User: The target is an ABM domain-containing protein.

Target sequence: MTSQLTLIARLTAKPGTSDELGNGLKALIAPTLEEEGAIGYVLHRDNDDPNVWVLYETWRSKADLDAHFGQPYTKAMMDRFPDLLAKEMELTFATAIDLRS

Starting binder: SEEKKEKIKEVLKKALEEAKAVGDKEKGREILRRFMDKVSEHTNDPILLLRVWSGLVDGLGKDVDDVVDKLVDSMSDEEVDKLYDALRRAFLQ

The two are predicted to dock like this:
């Protein structure tokens, strides 16, 4: 049985770009959830800093996450990050340990 | 490692210079996108690719040497090895 992969991505917007970043990230949700390997894809806004957005992603496998990075809509969004992000994305990759079905 | 860094700088500076020479930021960005597409064929490290992409796009409005030197000098040995190999396969046959 293949272990699920969790990705937590913390994205910090430049001052003045937070709404544009958020709208771009929201637009990823529907097409991402259509991917066979996407189990969960939830966008959050930090409770304390409105420039900070968090994606909590659950993937069937690493290969499925790799496929997600190859999608045109993912690449298009990442192409805009130099204009939108104040710093590099902060990524945490983790494996689900006690998965119940 | 220092030899690999200097070669990476050479290739990245040339790409950024070509992109800036067209005199149109959107056309320059497209040249850099095509450059990055070729690099991506030879490494499956999206975070490294984003870092290089971000540095090059930032460089469209700045001094080429300053941007590329800072970018490459900040890379870990692992990042240097990966990027060098990808650039060699893509452009330095």

Advisor: All structures and binding outcomes here are computed predictions, not measurements.

User: Binder R51 lies against target E88 and forms a salt bridge with it. What does R51K do?

Advisor: The candidate comes out behind in the prediction, with no reliable placement on the target. Lysine keeps the charge, so arginine's longer reach or broader charged tip may matter.

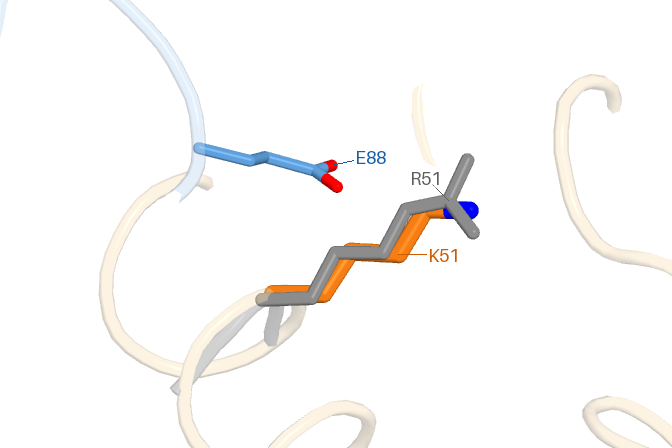
R51K overlaid on the parent's pose near target E88, with the old side chain gray, the new one orange and target residues blue. These views use one predicted model apiece and draw its polar contacts as dashes; some don't hold up in repeat predictions, and the text doesn't count them.

User: Binder P46 rests on target F69, and binder S54 grazes target P82. What about P46Y+S54V?

Advisor: The prediction is about level, so the parent stays. Y46 meets target D66, F69 and G70, and V54 sits against target P82, but the added contact brings no evident benefit.

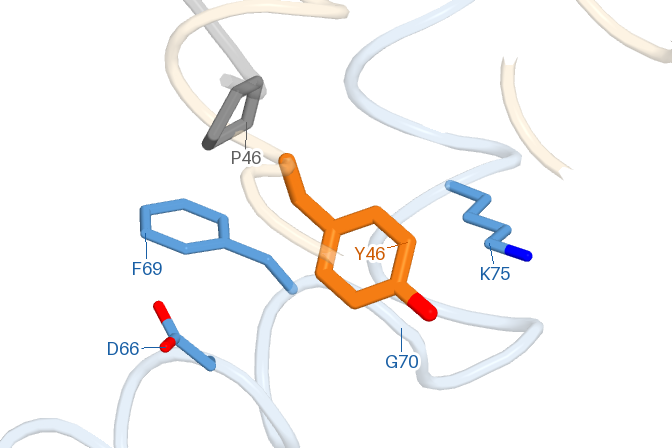
P46Y beside target D66, F69, G70 and K75.

User: And R29Y+P46I? Binder R29 hydrogen-bonds to the target's D79 backbone and pairs with its D83, while binder P46 touches target F69.

Advisor: This is a poorer predicted binder, without a dependable pose. Losing the charge pair could explain it, though neither swap is tested alone.

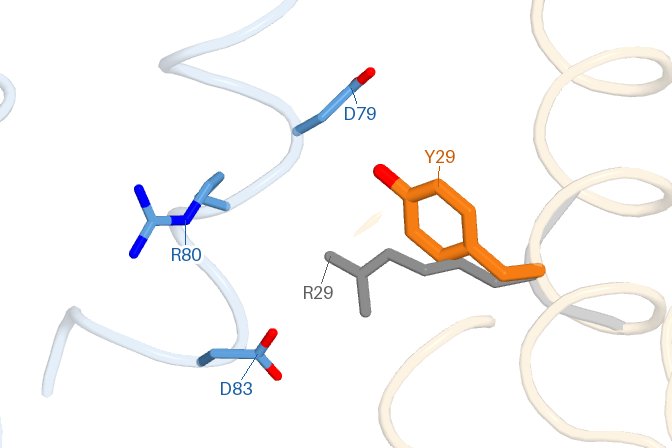
R29Y overlaid on the parent's pose near target D79, R80 and D83.

User: Binder W53 hydrogen-bonds to the target's D79 backbone and leans on its P82. How does W53F fare?

Advisor: It falls behind in the prediction, and its docking is uncertain. Phenylalanine is aromatic but lacks tryptophan's ring NH, which probably anchors this position to the target backbone.

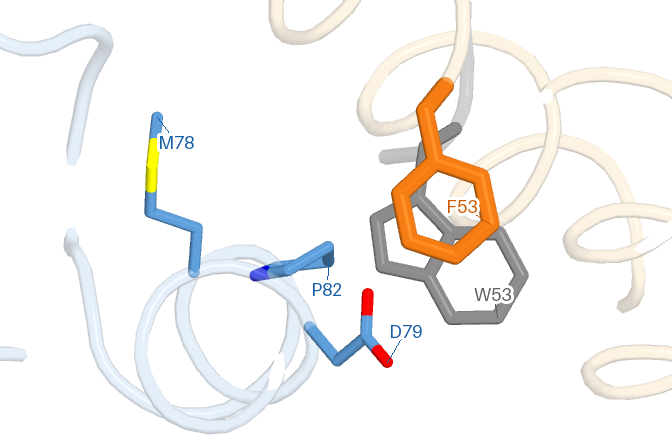
W53F beside target M78, D79 and P82.

User: What about S54Y, where the binder's serine only brushes target P82?

Advisor: It comes out ahead in the prediction and becomes the parent. Y54 nestles against target F81, P82, K87 and E88 and hydrogen-bonds to the backbone of target L85, A86 and K87. The ring likely fills space that serine leaves empty while carrying a hydroxyl to the loop. Binder R29 also ends up near the like-charged target R80.

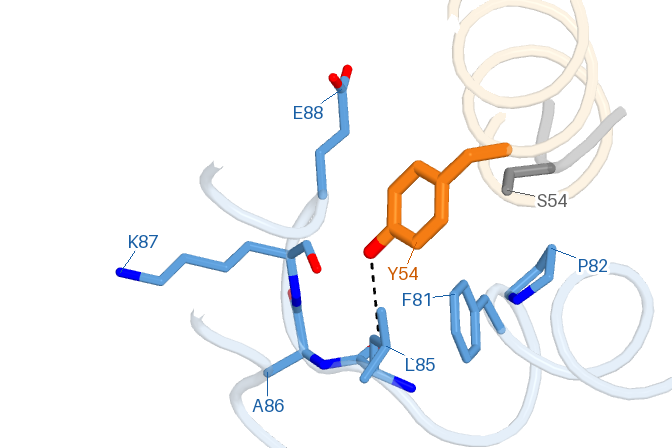
S54Y among target F81, P82 and L85 through E88.

User: Binder R29 now forms salt bridges with target D79 and D83, and binder R33 with target D79. What does R29K+R33N do?

Advisor: The result is a far poorer predicted binder with no settled pose. Shortening one positive side chain and neutralizing the other plausibly loosens the hold on this acidic patch.

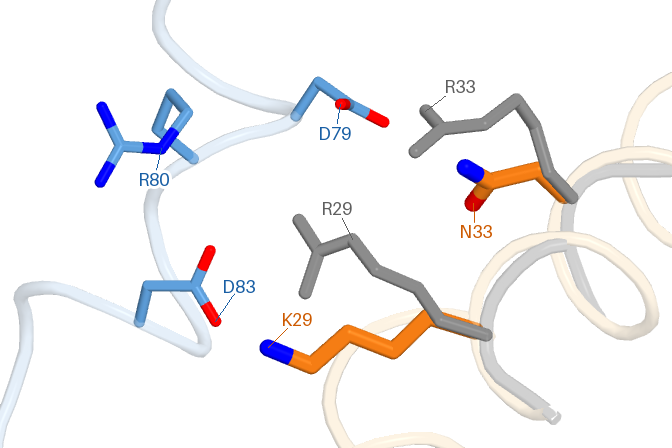
R29K+R33N overlaid on the parent's pose near target D79, R80 and D83.

User: In this parent, binder I47 touches target F69, and binder R51 pairs with target E88. How about I47W+R51N?

Advisor: The prediction puts it far behind and cannot place it reliably. Tryptophan may crowd the site, and asparagine cannot form a salt bridge; either could be responsible.

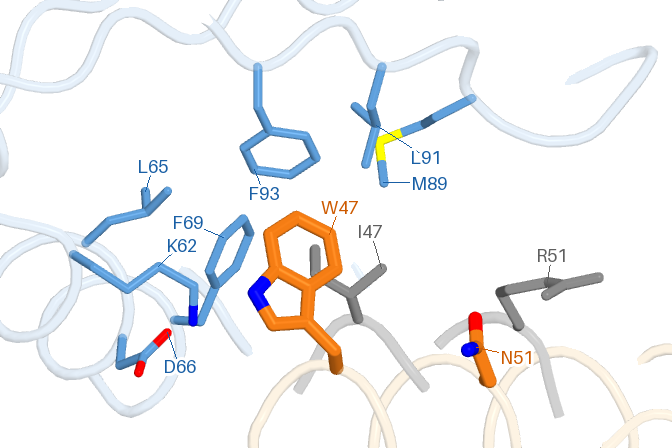
I47W+R51N with target residues including F69, M89, L91 and F93.

User: What does W53F do with Y54 present? Binder W53 contacts target D79 and P82 and still makes its backbone hydrogen bond.

Advisor: This candidate lands far behind in the prediction, lacking a trustworthy pose. Binder Y54 apparently cannot make up for the missing tryptophan.

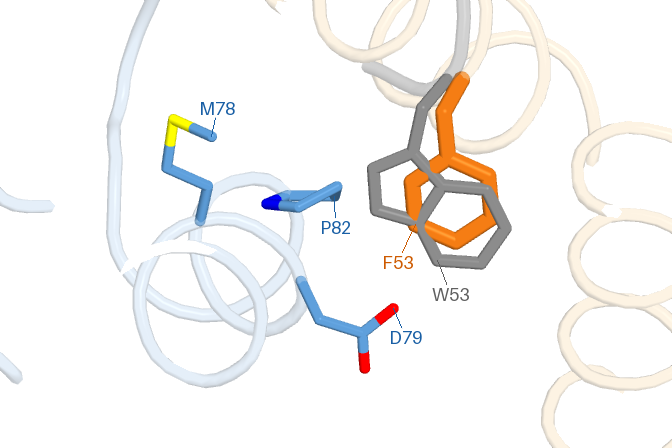
W53F overlaid on the parent's pose near target M78, D79 and P82.

User: And W53K, replacing that same contact with target D79 and P82?

Advisor: It is a far poorer predicted binder, with no clear placement. Lysine can donate hydrogen bonds, so the site seems to need a donor held on a broad, rigid ring.

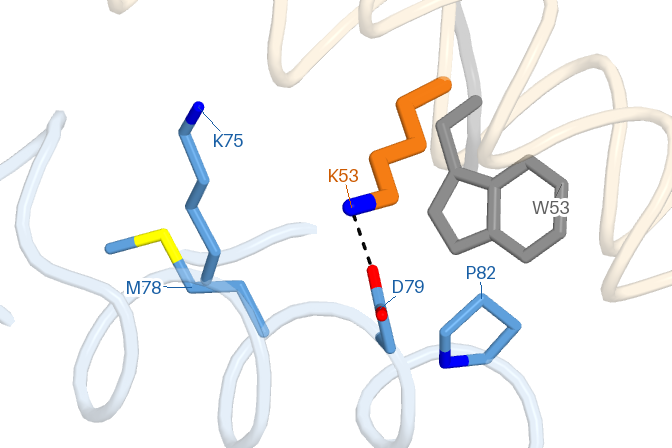
W53K beside target K75, M78, D79 and P82.

User: Binder I47 sits against target F69. What happens with I47M?

Advisor: It comes out behind in the prediction. M47 reaches target F69 and L91, and binder P46 picks up target D66. However, binder L50 loses target F81 and M89, and binder W53 loses target P82. The longer side chain may shift how the helix sits.

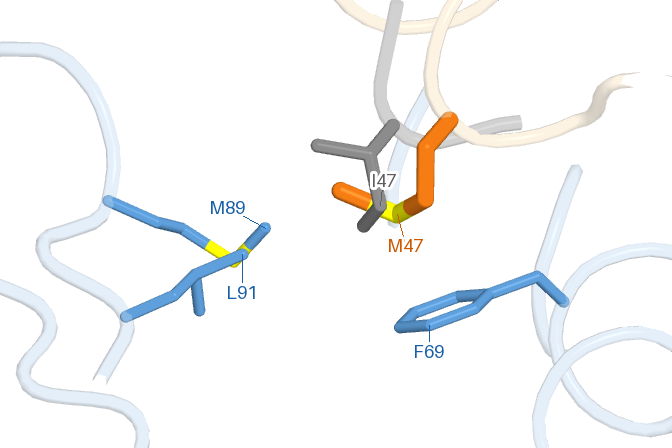
I47M beside target F69, M89 and L91.

User: Binder W53 bonds to the backbone of target D79, and binder Y54 to that of target L85 through K87. What about W53L+Y54F?

Advisor: That makes a poorer predicted binder. L53 touches target P82, and F54 meets target P82, L85, K87 and E88, but neither side chain can hydrogen-bond, a likely cost. Other contacts rearrange too: binder R33 trades target D79 for D83, and binder R29 loses its backbone bond.

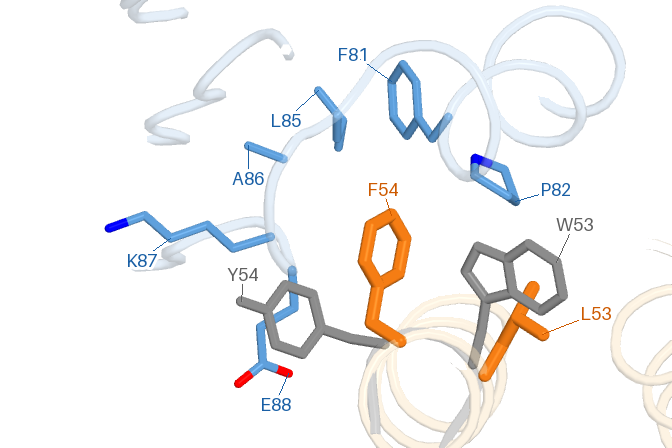
W53L+Y54F near target F81, P82 and L85 through E88, with the parent overlaid on the new pose.

User: And L50M+Y54R? Binder L50 lies against target M78, F81 and M89, while binder Y54 holds the target loop.

Advisor: It drops far behind in the prediction, and no convincing pose emerges. Arginine may fit tyrosine's niche badly, although methionine could contribute.

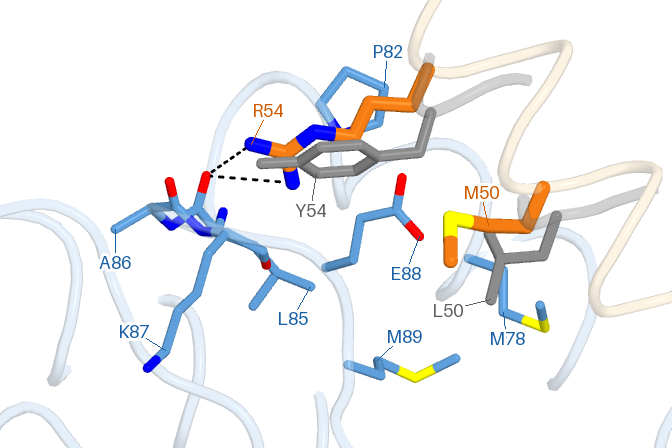
L50M+Y54R near target M78, P82 and L85 through M89.

User: Binder K25 has no consistent target contact, and binder I47 touches target F69. How does K25F+I47L fare?

Advisor: It is a better predicted binder, and both swaps carry into the new parent. L47 spans target F69, L91 and F93, F25 just grazes target D83, and binder L50 loses target M89. Leucine's fit to the hydrophobic patch is a plausible reason, but the two effects cannot be separated.

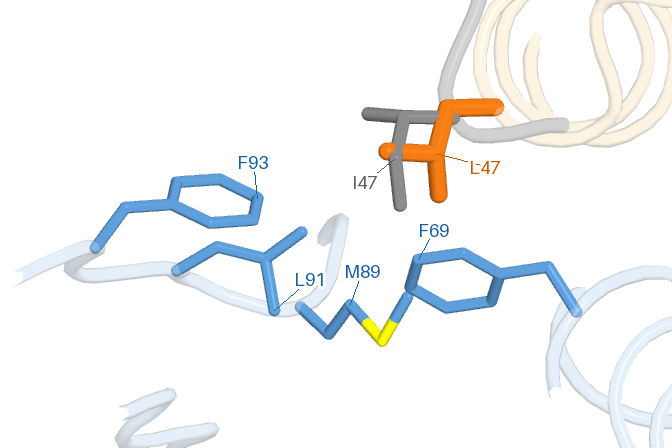
I47L beside target F69, M89, L91 and F93.

User: What about R33Y+L47V? Binder R33 pairs with target D79, and binder L47 covers that hydrophobic patch.

Advisor: The candidate comes out far behind in the prediction, its position unresolved. Tyrosine removes a positive charge and valine has less reach, so both contacts may suffer.

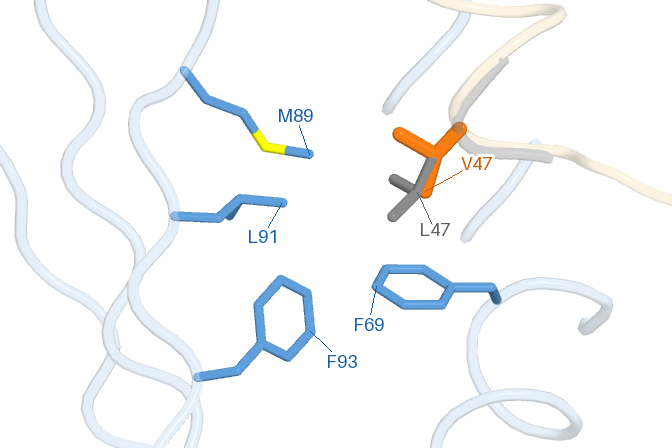
L47V overlaid on the parent's pose near target F69, M89, L91 and F93.

User: And R33K, at that same salt bridge to target D79?

Advisor: Predicted binding is essentially unchanged, and the parent stays. K33 keeps the bridge, suggesting that either positive side chain serves here.

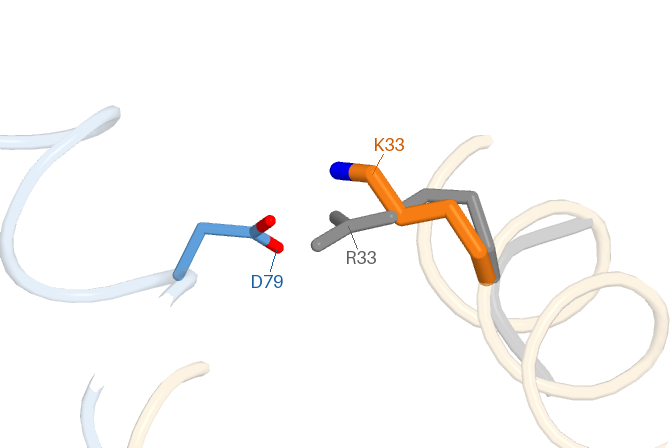
R33K beside target D79.

User: Binder L47 contacts target F69, L91 and F93, and binder L50 contacts target M78 and F81. What does L47I+L50Y do?

Advisor: It gives a poorer predicted binder. Both positions keep their partners, and Y50 adds target M89. Yet binder W53 loses its bond to target D79 and its contact with P82, while binder Y54 trades a backbone bond from target L85 to E88. The bulkier tyrosine may displace these neighbors, though it is not tested alone.

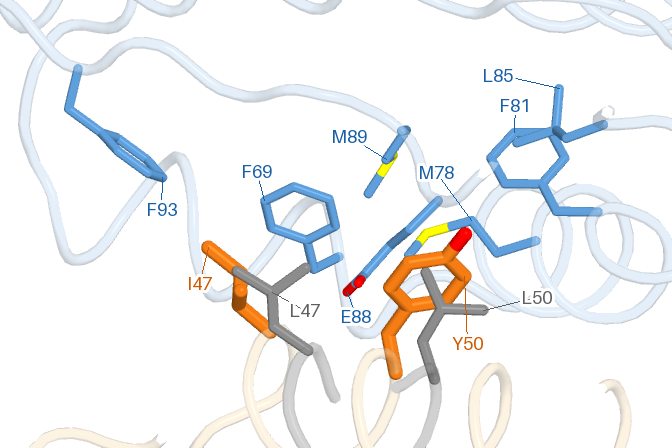
L47I+L50Y with target residues including F69, M78, F81, M89 and F93.

User: Binder R51 now only skims target E88, and binder Y54 bonds to the backbone of target L85 and K87. How about R51Y+Y54I?

Advisor: The prediction leaves it far behind, with no reliable docking. Isoleucine cannot reproduce tyrosine's bonds to the loop, and losing arginine's charge may add to the cost.

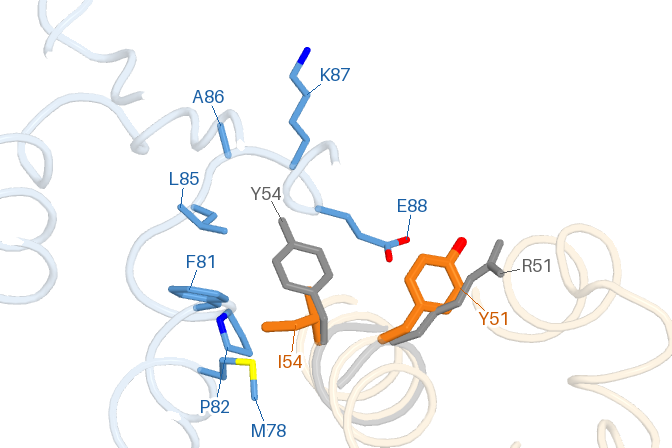
R51Y+Y54I overlaid on the parent's pose near target F81, P82 and L85 through E88.

User: Binder R33 pairs with target D79, and binder G55 makes no lasting target contact. What about R33K+G55N?

Advisor: It comes out far ahead in the prediction and becomes the parent. K33 keeps the salt bridge, N55 hydrogen-bonds to target E88, and binder Y54 gains contact with target L85 and a backbone bond to target A86. Since R33K alone is level, G55N probably drives the gain, perhaps by securing the same loop at another point.

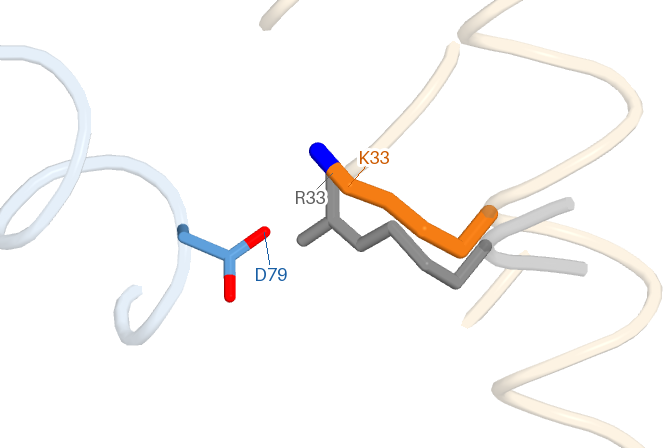
R33K next to target D79.

User: Which design ranks best overall, and what does this target want?

Advisor: The best carries K25F+R33K+I47L+S54Y+G55N. It is a far better predicted binder than the start, with a confidently modelled interface.

Its sequence: SEEKKEKIKEVLKKALEEAKAVGDFEKGREILKRFMDKVSEHTNDPLLLLRVWYNLVDGLGKDVDDVVDKLVDSMSDEEVDKLYDALRRAFLQ

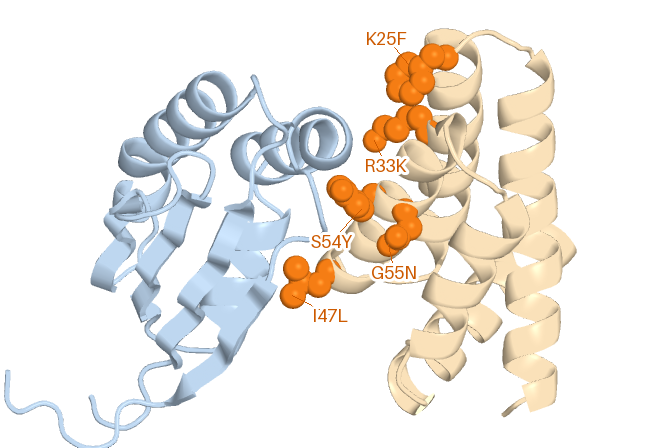
The final complex, with the target pale blue, the binder pale orange and side chains that differ from the start as orange spheres.

The predictions favor two aromatic hydrogen-bond donors on the binder's third helix: W53 for the backbone of target D79, and Y54 for that of target L85 through K87. Both join binder V57 around target P82. Beside them, binder R51 and N55 supply a positive charge and a polar amide for target E88.

They also favor moderately sized hydrophobic side chains, with binder P46 on target F69, binder L47 on target F69 and L91, and binder L50 on target M78 and F81. On the binder's second helix, arginine at 29 and either lysine or arginine at 33 suit the acidic patch of target D79 and D83.

In the binder, the predictions argue against replacing W53 or Y54, or using lysine at 51 or methionine at 47. Removing the positive charges and placing bulky rings at 47 or 50 also look unfavorable, although that evidence, like the evidence from replacing Y54, comes from paired swaps.